# Designing an antibody against a head decoration protein

The target is the head decoration protein of *Odoribacter splanchnicus*: MTVVNLVNEPQGVITGNDNIVIVNYFDGIRGGRSLDLTGYTEKFVKAGHILIETSDGKIQPLPVSEEAYTPLGNESASKYYGVLVATIPASKPFAAIMTRGTINPKAAPYTMSAELIAALKTALPLIDYQED

The starting antibody Fv, numbered sequentially along each chain: VH: EVQLVESGGGVVQPGGSLRLSCAVSGFTSSFIVLHWVRQAPGKGLDWVSLIRWDLGITYYADSVKGRFTISRDSSKNSLYLQMNSLRTEDTALYYCAKTPEPTPGSSHLGMDIWGQGTMVTVSS VL: DIQMTQSPSSLSASVGDRVTITCRASQSIDIKLNWYQQKPGKAPKLLIYVASKLQSGVPSRFSGSGSGTDFTLTISSLQPEDFATYYCQQTESKTRTFGPGTKVDIK

Modelled complex:
Amino acid sequence: MTVVNLVNEPQGVITGNDNIVIVNYFDGIRGGRSLDLTGYTEKFVKAGHILIETSDGKIQPLPVSEEAYTPLGNESASKYYGVLVATIPASKPFAAIMTRGTINPKAAPYTMSAELIAALKTALPLIDYQED
Amino acid sequence: EVQLVESGGGVVQPGGSLRLSCAVSGFTSSFIVLHWVRQAPGKGLDWVSLIRWDLGITYYADSVKGRFTISRDSSKNSLYLQMNSLRTEDTALYYCAKTPEPTPGSSHLGMDIWGQGTMVTVSS
Amino acid sequence: DIQMTQSPSSLSASVGDRVTITCRASQSIDIKLNWYQQKPGKAPKLLIYVASKLQSGVPSRFSGSGSGTDFTLTISSLQPEDFATYYCQQTESKTRTFGPGTKVDIK
């Protein structure tokens, strides 16, 4: 079991986009979850990042290539889990996760393809997407 | 089992044009990134361009920007490099290479599969 | 473009030697660096990605380290098949700049 430090210290995190990408928050995962960021190369996980659950129950950020999300493949053992509500430092990976609400996909940290949005509407039916 | 086979190399005069092809087989994912990397005889590796297969996102080295165009045709499983306004310094063996789809832990993967290259010679 | 340098440009070594090759970026690239091996007449082979992770099938005598601007590839005990040219490559920027290479020759 991973021990999570629940004491939140200031990290100089730039969070000005969080309330732009998270348009409405209606419901989420009570108590939050620790992210598995093994090998994660960025200093922050930004609000609006799509989160996935692996077959062994770990919560991870959806992969990114060339500034765009990579949708889960049809044969993936992982499933879509929710949306990161607030930007967090990778060194303190305790995540507030939205399961019901509205996001602005144009403000997302990485490009959300039409394929991804369609998959998310099926997997996370309580998340809405602002069109403009 | 992904295989990459380049073709279309040849000899061309400065100012000329040439189109390289890379036949791609054995794909299991459309979320890969394909690259052109070149190597002048006796010299080091020189990254040229990339395209993300599914979305068509492209990047170019400054030395080729505006002269070279990377593209793909998913119906033919082919990657292309259109080279215009060729210069003698473009003389090189041109490789096609791929980066696998990213993992949650890493989006900065290397080029794990390479072709054998096609030779381009730009001379008068 | 982020410029990459490598040191030394070439070296001579004997089988069994410990070999260290350095790569320096013109600006911080965090850990976003790959290492490749190339033998004459062959396509490059990926050895190390994300500064320190060993590609599948690469012998454990190869290791990578570093972050920021300074990176090192180490071969702990050089083998006959390791005589080659080694290239670093940054993946921080949109351009994927390679270093100029380090040639490792038999002494």

Every structure, gain, loss and neutral result here is computed, not measured.

## The heavy-chain loops

What happens with prolines in place of heavy-chain Ser106, which grazes target Gly39 and Thr41, and heavy-chain His108, which touches target Thr41 and hydrogen-bonds to Glu42? The predicted effect is negative. Pro106 gains packing, but the Glu42 bond disappears, as does a backbone bond between heavy-chain Gly105 and target Tyr40. The prolines may constrain the loop unfavorably.

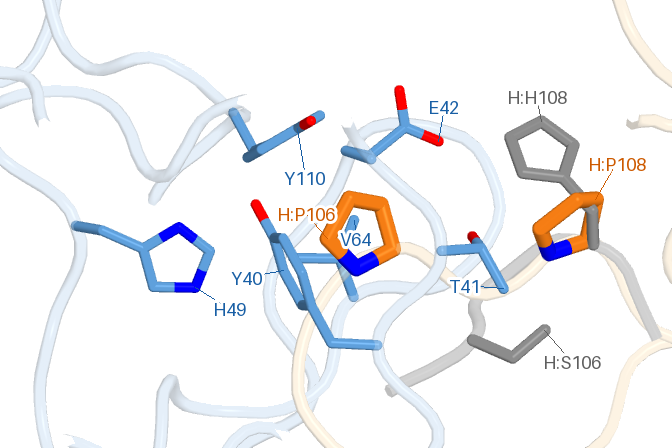
Prolines in place of heavy-chain Ser106 and His108 near target Tyr40, Thr41 and Glu42, with old side chains gray, new ones orange and target residues blue. Throughout, dashed lines are the polar contacts of just the one model drawn; some don't hold up in repeat predictions, and the text doesn't count them.

Suppose we put arginine in place of heavy-chain Val33, which meets target Glu66, and tyrosine in place of heavy-chain Pro102, which lies against target Pro63 to Ser65 and Thr70. What if we add glutamate in place of light-chain Asp30 and histidine in place of light-chain Val50, both skimming target Thr41? The predicted effect is strongly negative. No reliable pose emerges, so crowding by the larger side chains is only a guess.

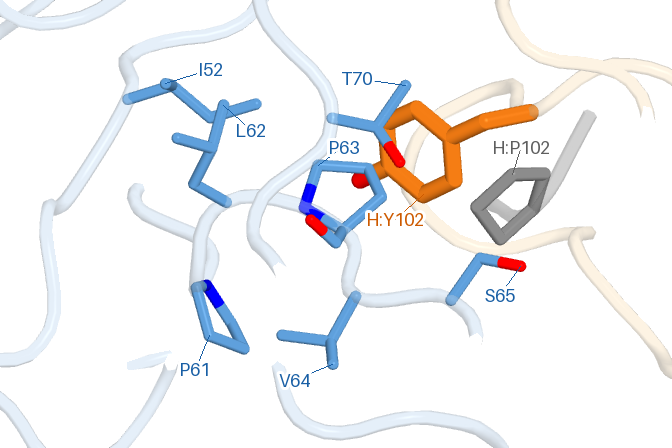
Tyrosine in place of heavy-chain Pro102, overlaid on the parent's pose near target Pro63 and Thr70.

Heavy-chain Arg52 hydrogen-bonds to the backbone of target Ser65, Ala68 and Tyr69. How about asparagines in place of it and of heavy-chain His108, the partner of target Glu42? This design has a large negative predicted effect. Its placement is uncertain, though asparagine is probably too short to reproduce arginine's bonds.

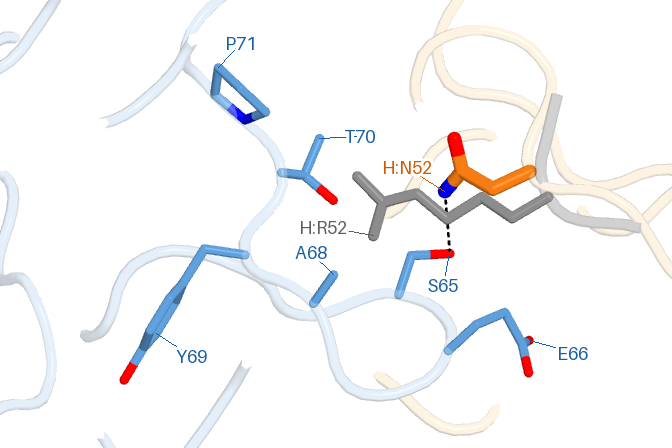
Asparagine in place of heavy-chain Arg52, beside target Ser65, Ala68 and Tyr69.

## Around target Glu66

What about aspartate in place of the lightly engaged heavy-chain Ser106, with lysine in place of light-chain Arg96, which forms a salt bridge with target Glu66? The predicted effect is positive, and both changes enter the parent sequence, the one we build on. Lysine keeps the bridge, Asp106 only brushes target Gly39, and heavy-chain Gly105 loses its backbone bond. These contacts do not explain the gain.

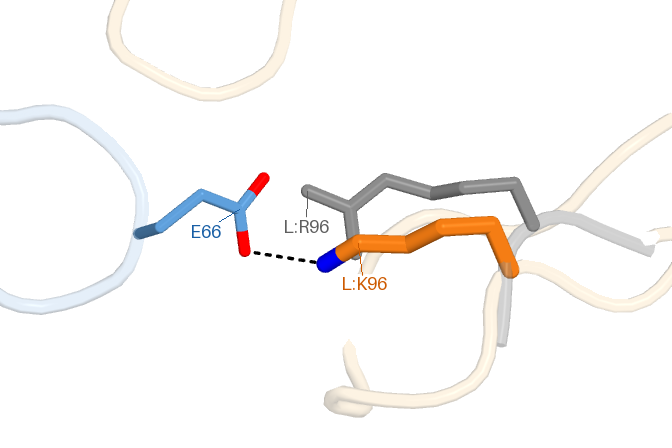
Lysine in place of light-chain Arg96, beside target Glu66.

How does the design fare with glutamine in place of that bridging Lys96 and histidine in place of light-chain Ile31, which rests on target Thr41? The predicted effect is sharply negative. His31 makes no lasting contact, and uncharged Gln96 hardly reaches target Glu66. The missing salt bridge is a likely contributor.

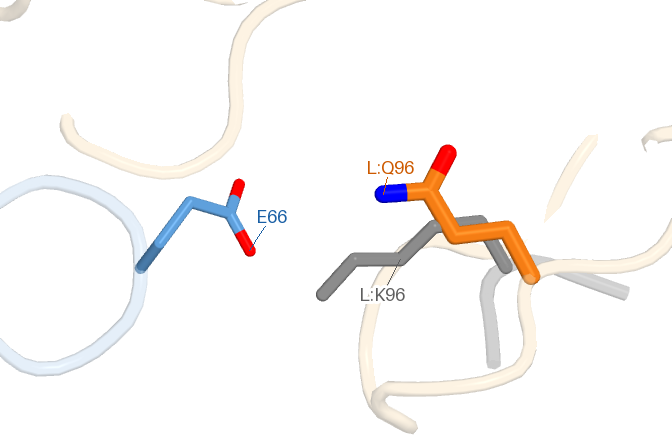
Glutamine in place of light-chain Lys96, beside target Glu66.

Heavy-chain Leu50 touches target Glu66, while light-chain Lys32 pairs with target Glu42. What follows from lysine in place of Leu50 and histidine in place of Lys32? We get a strongly negative predicted effect. Lys50 bridges to Glu66, but heavy-chain Tyr59 loses its packing there. His32 offers Glu42 only a hydrogen bond, and light-chain Asp30 now sits near that like charge. The new bridge apparently cannot cover these costs.

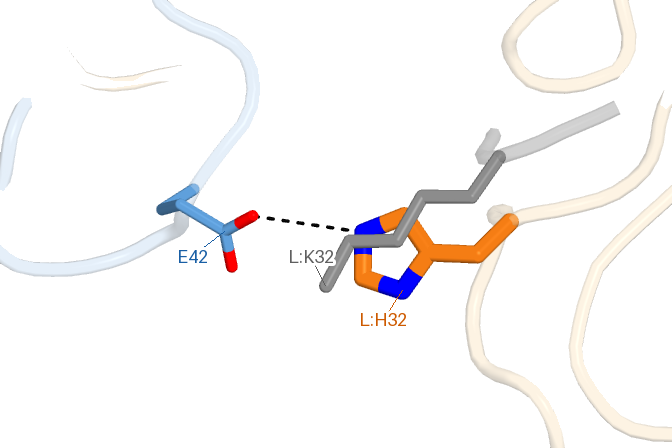
Histidine in place of light-chain Lys32, beside target Glu42.

And phenylalanine in place of heavy-chain Arg52, which holds the target backbone, with proline in place of heavy-chain Asp106, which skims target Gly39? The predicted effect is negative and large. The complex cannot be modelled with confidence, but phenylalanine's inability to donate side-chain hydrogen bonds is a plausible cause.

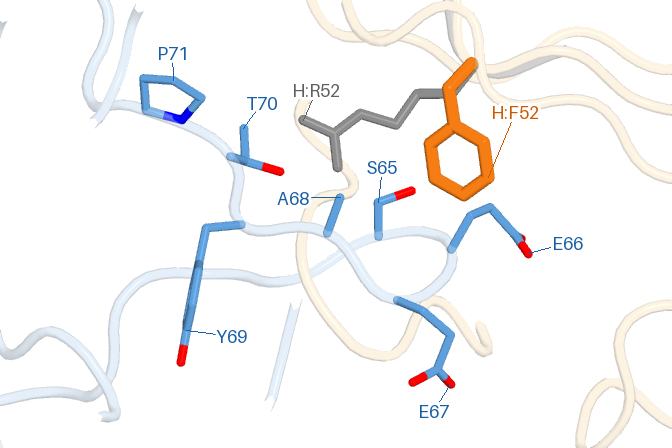
Phenylalanine in place of heavy-chain Arg52, overlaid on the parent's pose near target Ser65, Ala68 and Tyr69.

## The rim and the third loops

Take tyrosine in place of heavy-chain Phe31, which lies on target Thr70 and Pro71, and asparagines in place of heavy-chain Asp106 and Ser107, which graze target Gly39 and Val64. With arginine in place of light-chain Lys94, which has no steady partner, what would you expect? The predicted effect is positive, and the parent sequence takes all four. Tyr31 keeps the ring's packing and hydrogen-bonds to target Glu115, Asn107 bonds to target Thr41, and Arg94 bridges to target Glu67. Any of these polar contacts could contribute.

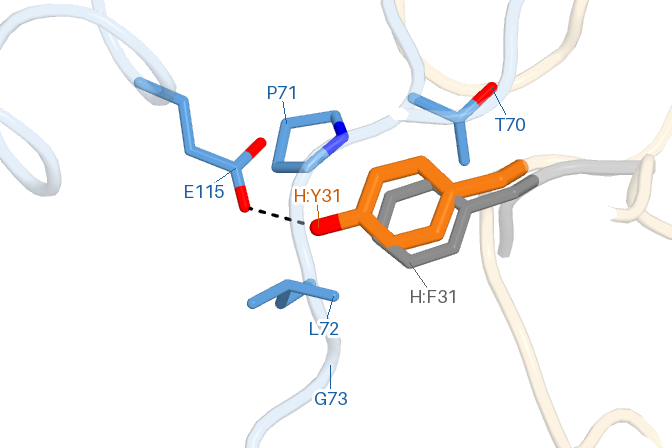
Tyrosine in place of heavy-chain Phe31, near target Thr70, Pro71 and Glu115.

In this parent, heavy-chain Gly105 again bonds to the backbone of target Tyr40. What comes of lysine in place of Gly105, plus glutamate in place of light-chain Gln55, which makes no stable contact? The pair has a positive predicted effect and is carried forward. Lys105 forms a salt bridge with target Asp36 and bonds to the backbone of Thr38 and Thr41, while heavy-chain Asn107 gains a bond to the backbone of target Val64. Glu55 remains unengaged, so lysine seems the likelier cause, though it is not tested alone.

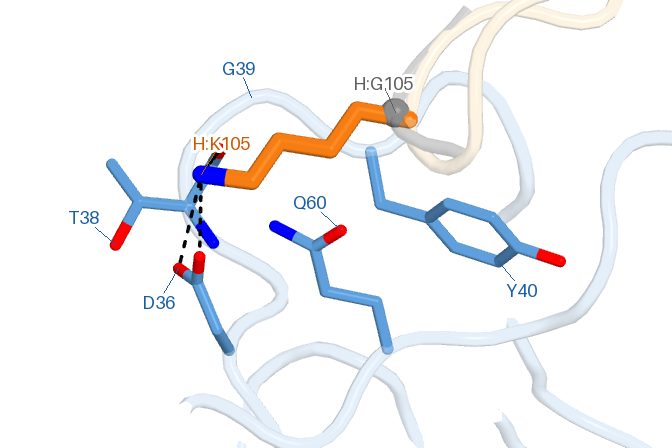
Lysine in place of heavy-chain Gly105, near target Asp36 and Thr38.

What if we put aspartate in place of heavy-chain Asn106, now against target Thr41, and isoleucine in place of light-chain Lys96, the partner of target Glu66? A large negative effect is predicted. Neither newcomer holds a contact, and heavy-chain Lys105 loses its bond to target Thr38. Since aspartate at 106 is tolerated in an earlier parent, suspicion falls on the lost charge at 96.

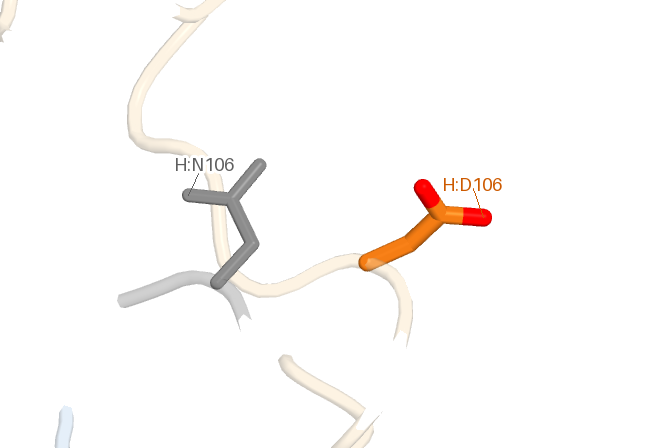
Aspartate in place of heavy-chain Asn106, with the parent overlaid on the new pose.

Heavy-chain Lys105 and light-chain Lys96 bridge to target Asp36 and Glu66. What happens with glycine back in place of Lys105 and arginine in place of Lys96? The predicted effect is negative. Arginine preserves its bridge, whereas glycine makes backbone bonds but gives up target Asp36 and Thr38. That again suggests a useful role for the side chain at 105.

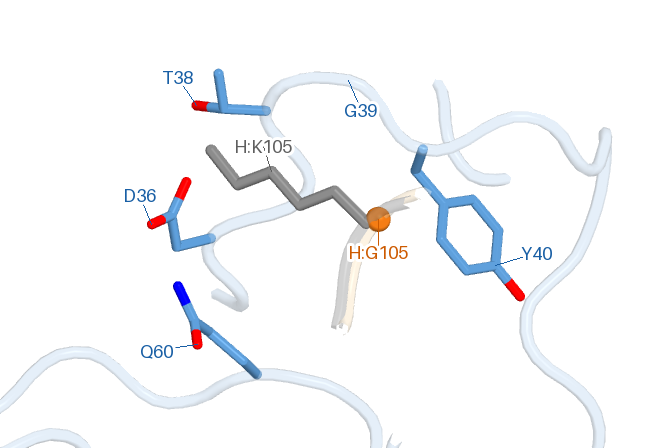
Glycine in place of heavy-chain Lys105, near target Asp36 and Thr38.

## Along target Gln60 to Val64

Heavy-chain Asn107 bonds to target Thr41 and Val64, and light-chain Asp30 brushes target Thr41 and Lys43. How about tyrosine in place of Asn107 and arginine in place of Asp30? The predicted effect is roughly neutral, and the parent sequence stays. Tyr107 bonds to target Gln60 and the Pro61 backbone, and Arg30 bridges to target Glu42. However, heavy-chain Pro102 leaves target Val64, and heavy-chain Pro104 shifts off target Gln60 and Pro63. Gains and losses seem to cancel.

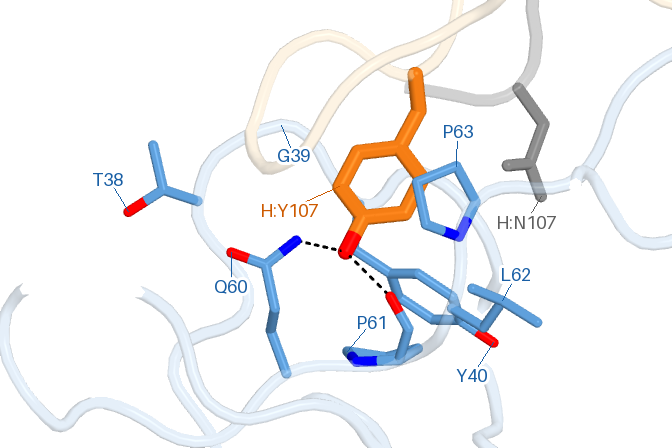
Tyrosine in place of heavy-chain Asn107, near target Tyr40, Gln60 and Pro61.

In the heavy chain, consider asparagine in place of Tyr59, alanine in place of Pro102 and arginine in place of Asn106, which respectively touch target Glu66, the Pro63 stretch and Thr41. What results if we add histidine in place of light-chain Arg94, paired with target Glu67? Together they have a negative predicted effect. Asn59 and Ala102 scarcely reach the target, Arg106 finds no steady partner, and His94 touches Glu67 without a salt bridge. Lost packing and lost charge pairing may both matter.

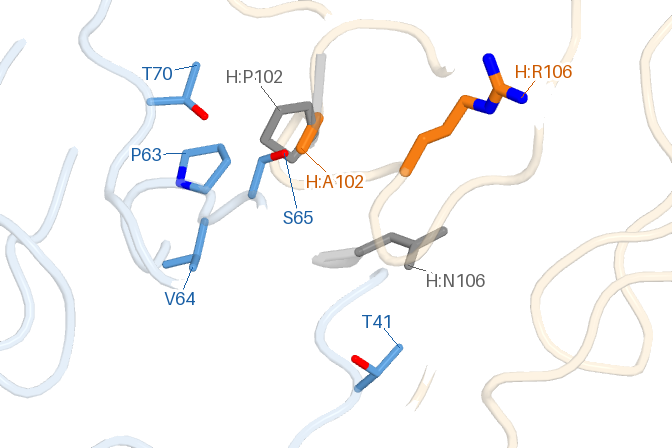
Alanine in place of heavy-chain Pro102 and arginine in place of heavy-chain Asn106, near target Thr41, Pro63 and Thr70.

What of valine in place of heavy-chain Ile57, which grazes target Glu66 and Ala68, with glutamate in place of heavy-chain Pro102, seated on target Pro63 to Ser65 and Thr70? The predicted effect is strongly negative. Neither new residue stays in contact, and heavy-chain Leu55, Pro104 and Lys105 lose packing too. A flexible acid probably suits this partly nonpolar patch poorly.

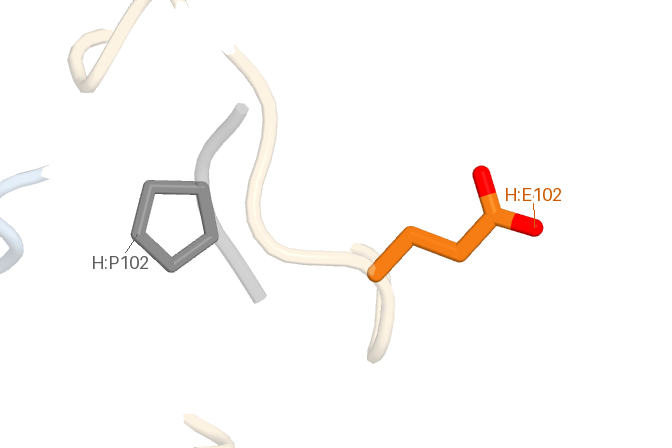
Glutamate in place of heavy-chain Pro102, with the parent overlaid on the new pose.

## The whole interface

The best design, predicted to be far better than the start, carries heavy-chain Tyr31, Lys105, Asn106 and Asn107 with light-chain Glu55, Arg94 and Lys96: VH: EVQLVESGGGVVQPGGSLRLSCAVSGFTSSYIVLHWVRQAPGKGLDWVSLIRWDLGITYYADSVKGRFTISRDSSKNSLYLQMNSLRTEDTALYYCAKTPEPTPKNNHLGMDIWGQGTMVTVSS VL: DIQMTQSPSSLSASVGDRVTITCRASQSIDIKLNWYQQKPGKAPKLLIYVASKLESGVPSRFSGSGSGTDFTLTISSLQPEDFATYYCQQTESRTKTFGPGTKVDIK

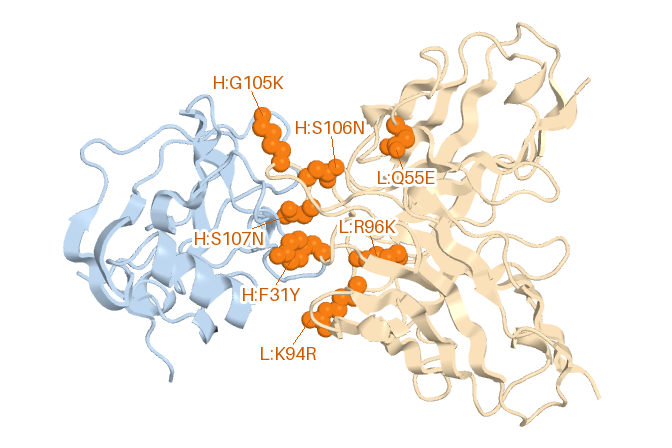
The final complex, with the target pale blue, the antibody pale orange and changed side chains as orange spheres.

The predictions favor positive side chains facing the target's acidic loops: heavy-chain Lys105 at Asp36, and light-chain Lys32, Arg94 and Lys96 at Glu42, Glu67 and Glu66 respectively. In the heavy chain, they favor a long hydrogen-bond donor at Arg52, compact packing at Pro102, and hydrogen-bonding groups at Tyr31 and His108. Position 107 appears to accept asparagine or tyrosine.

They argue against removing the charge at light-chain 32 or 96, replacing heavy-chain Arg52 or Pro102, or adding prolines at heavy-chain 106 and 108. Because every design combines changes, each preference is an inference, and a new salt bridge has to be weighed against the contacts lost around it.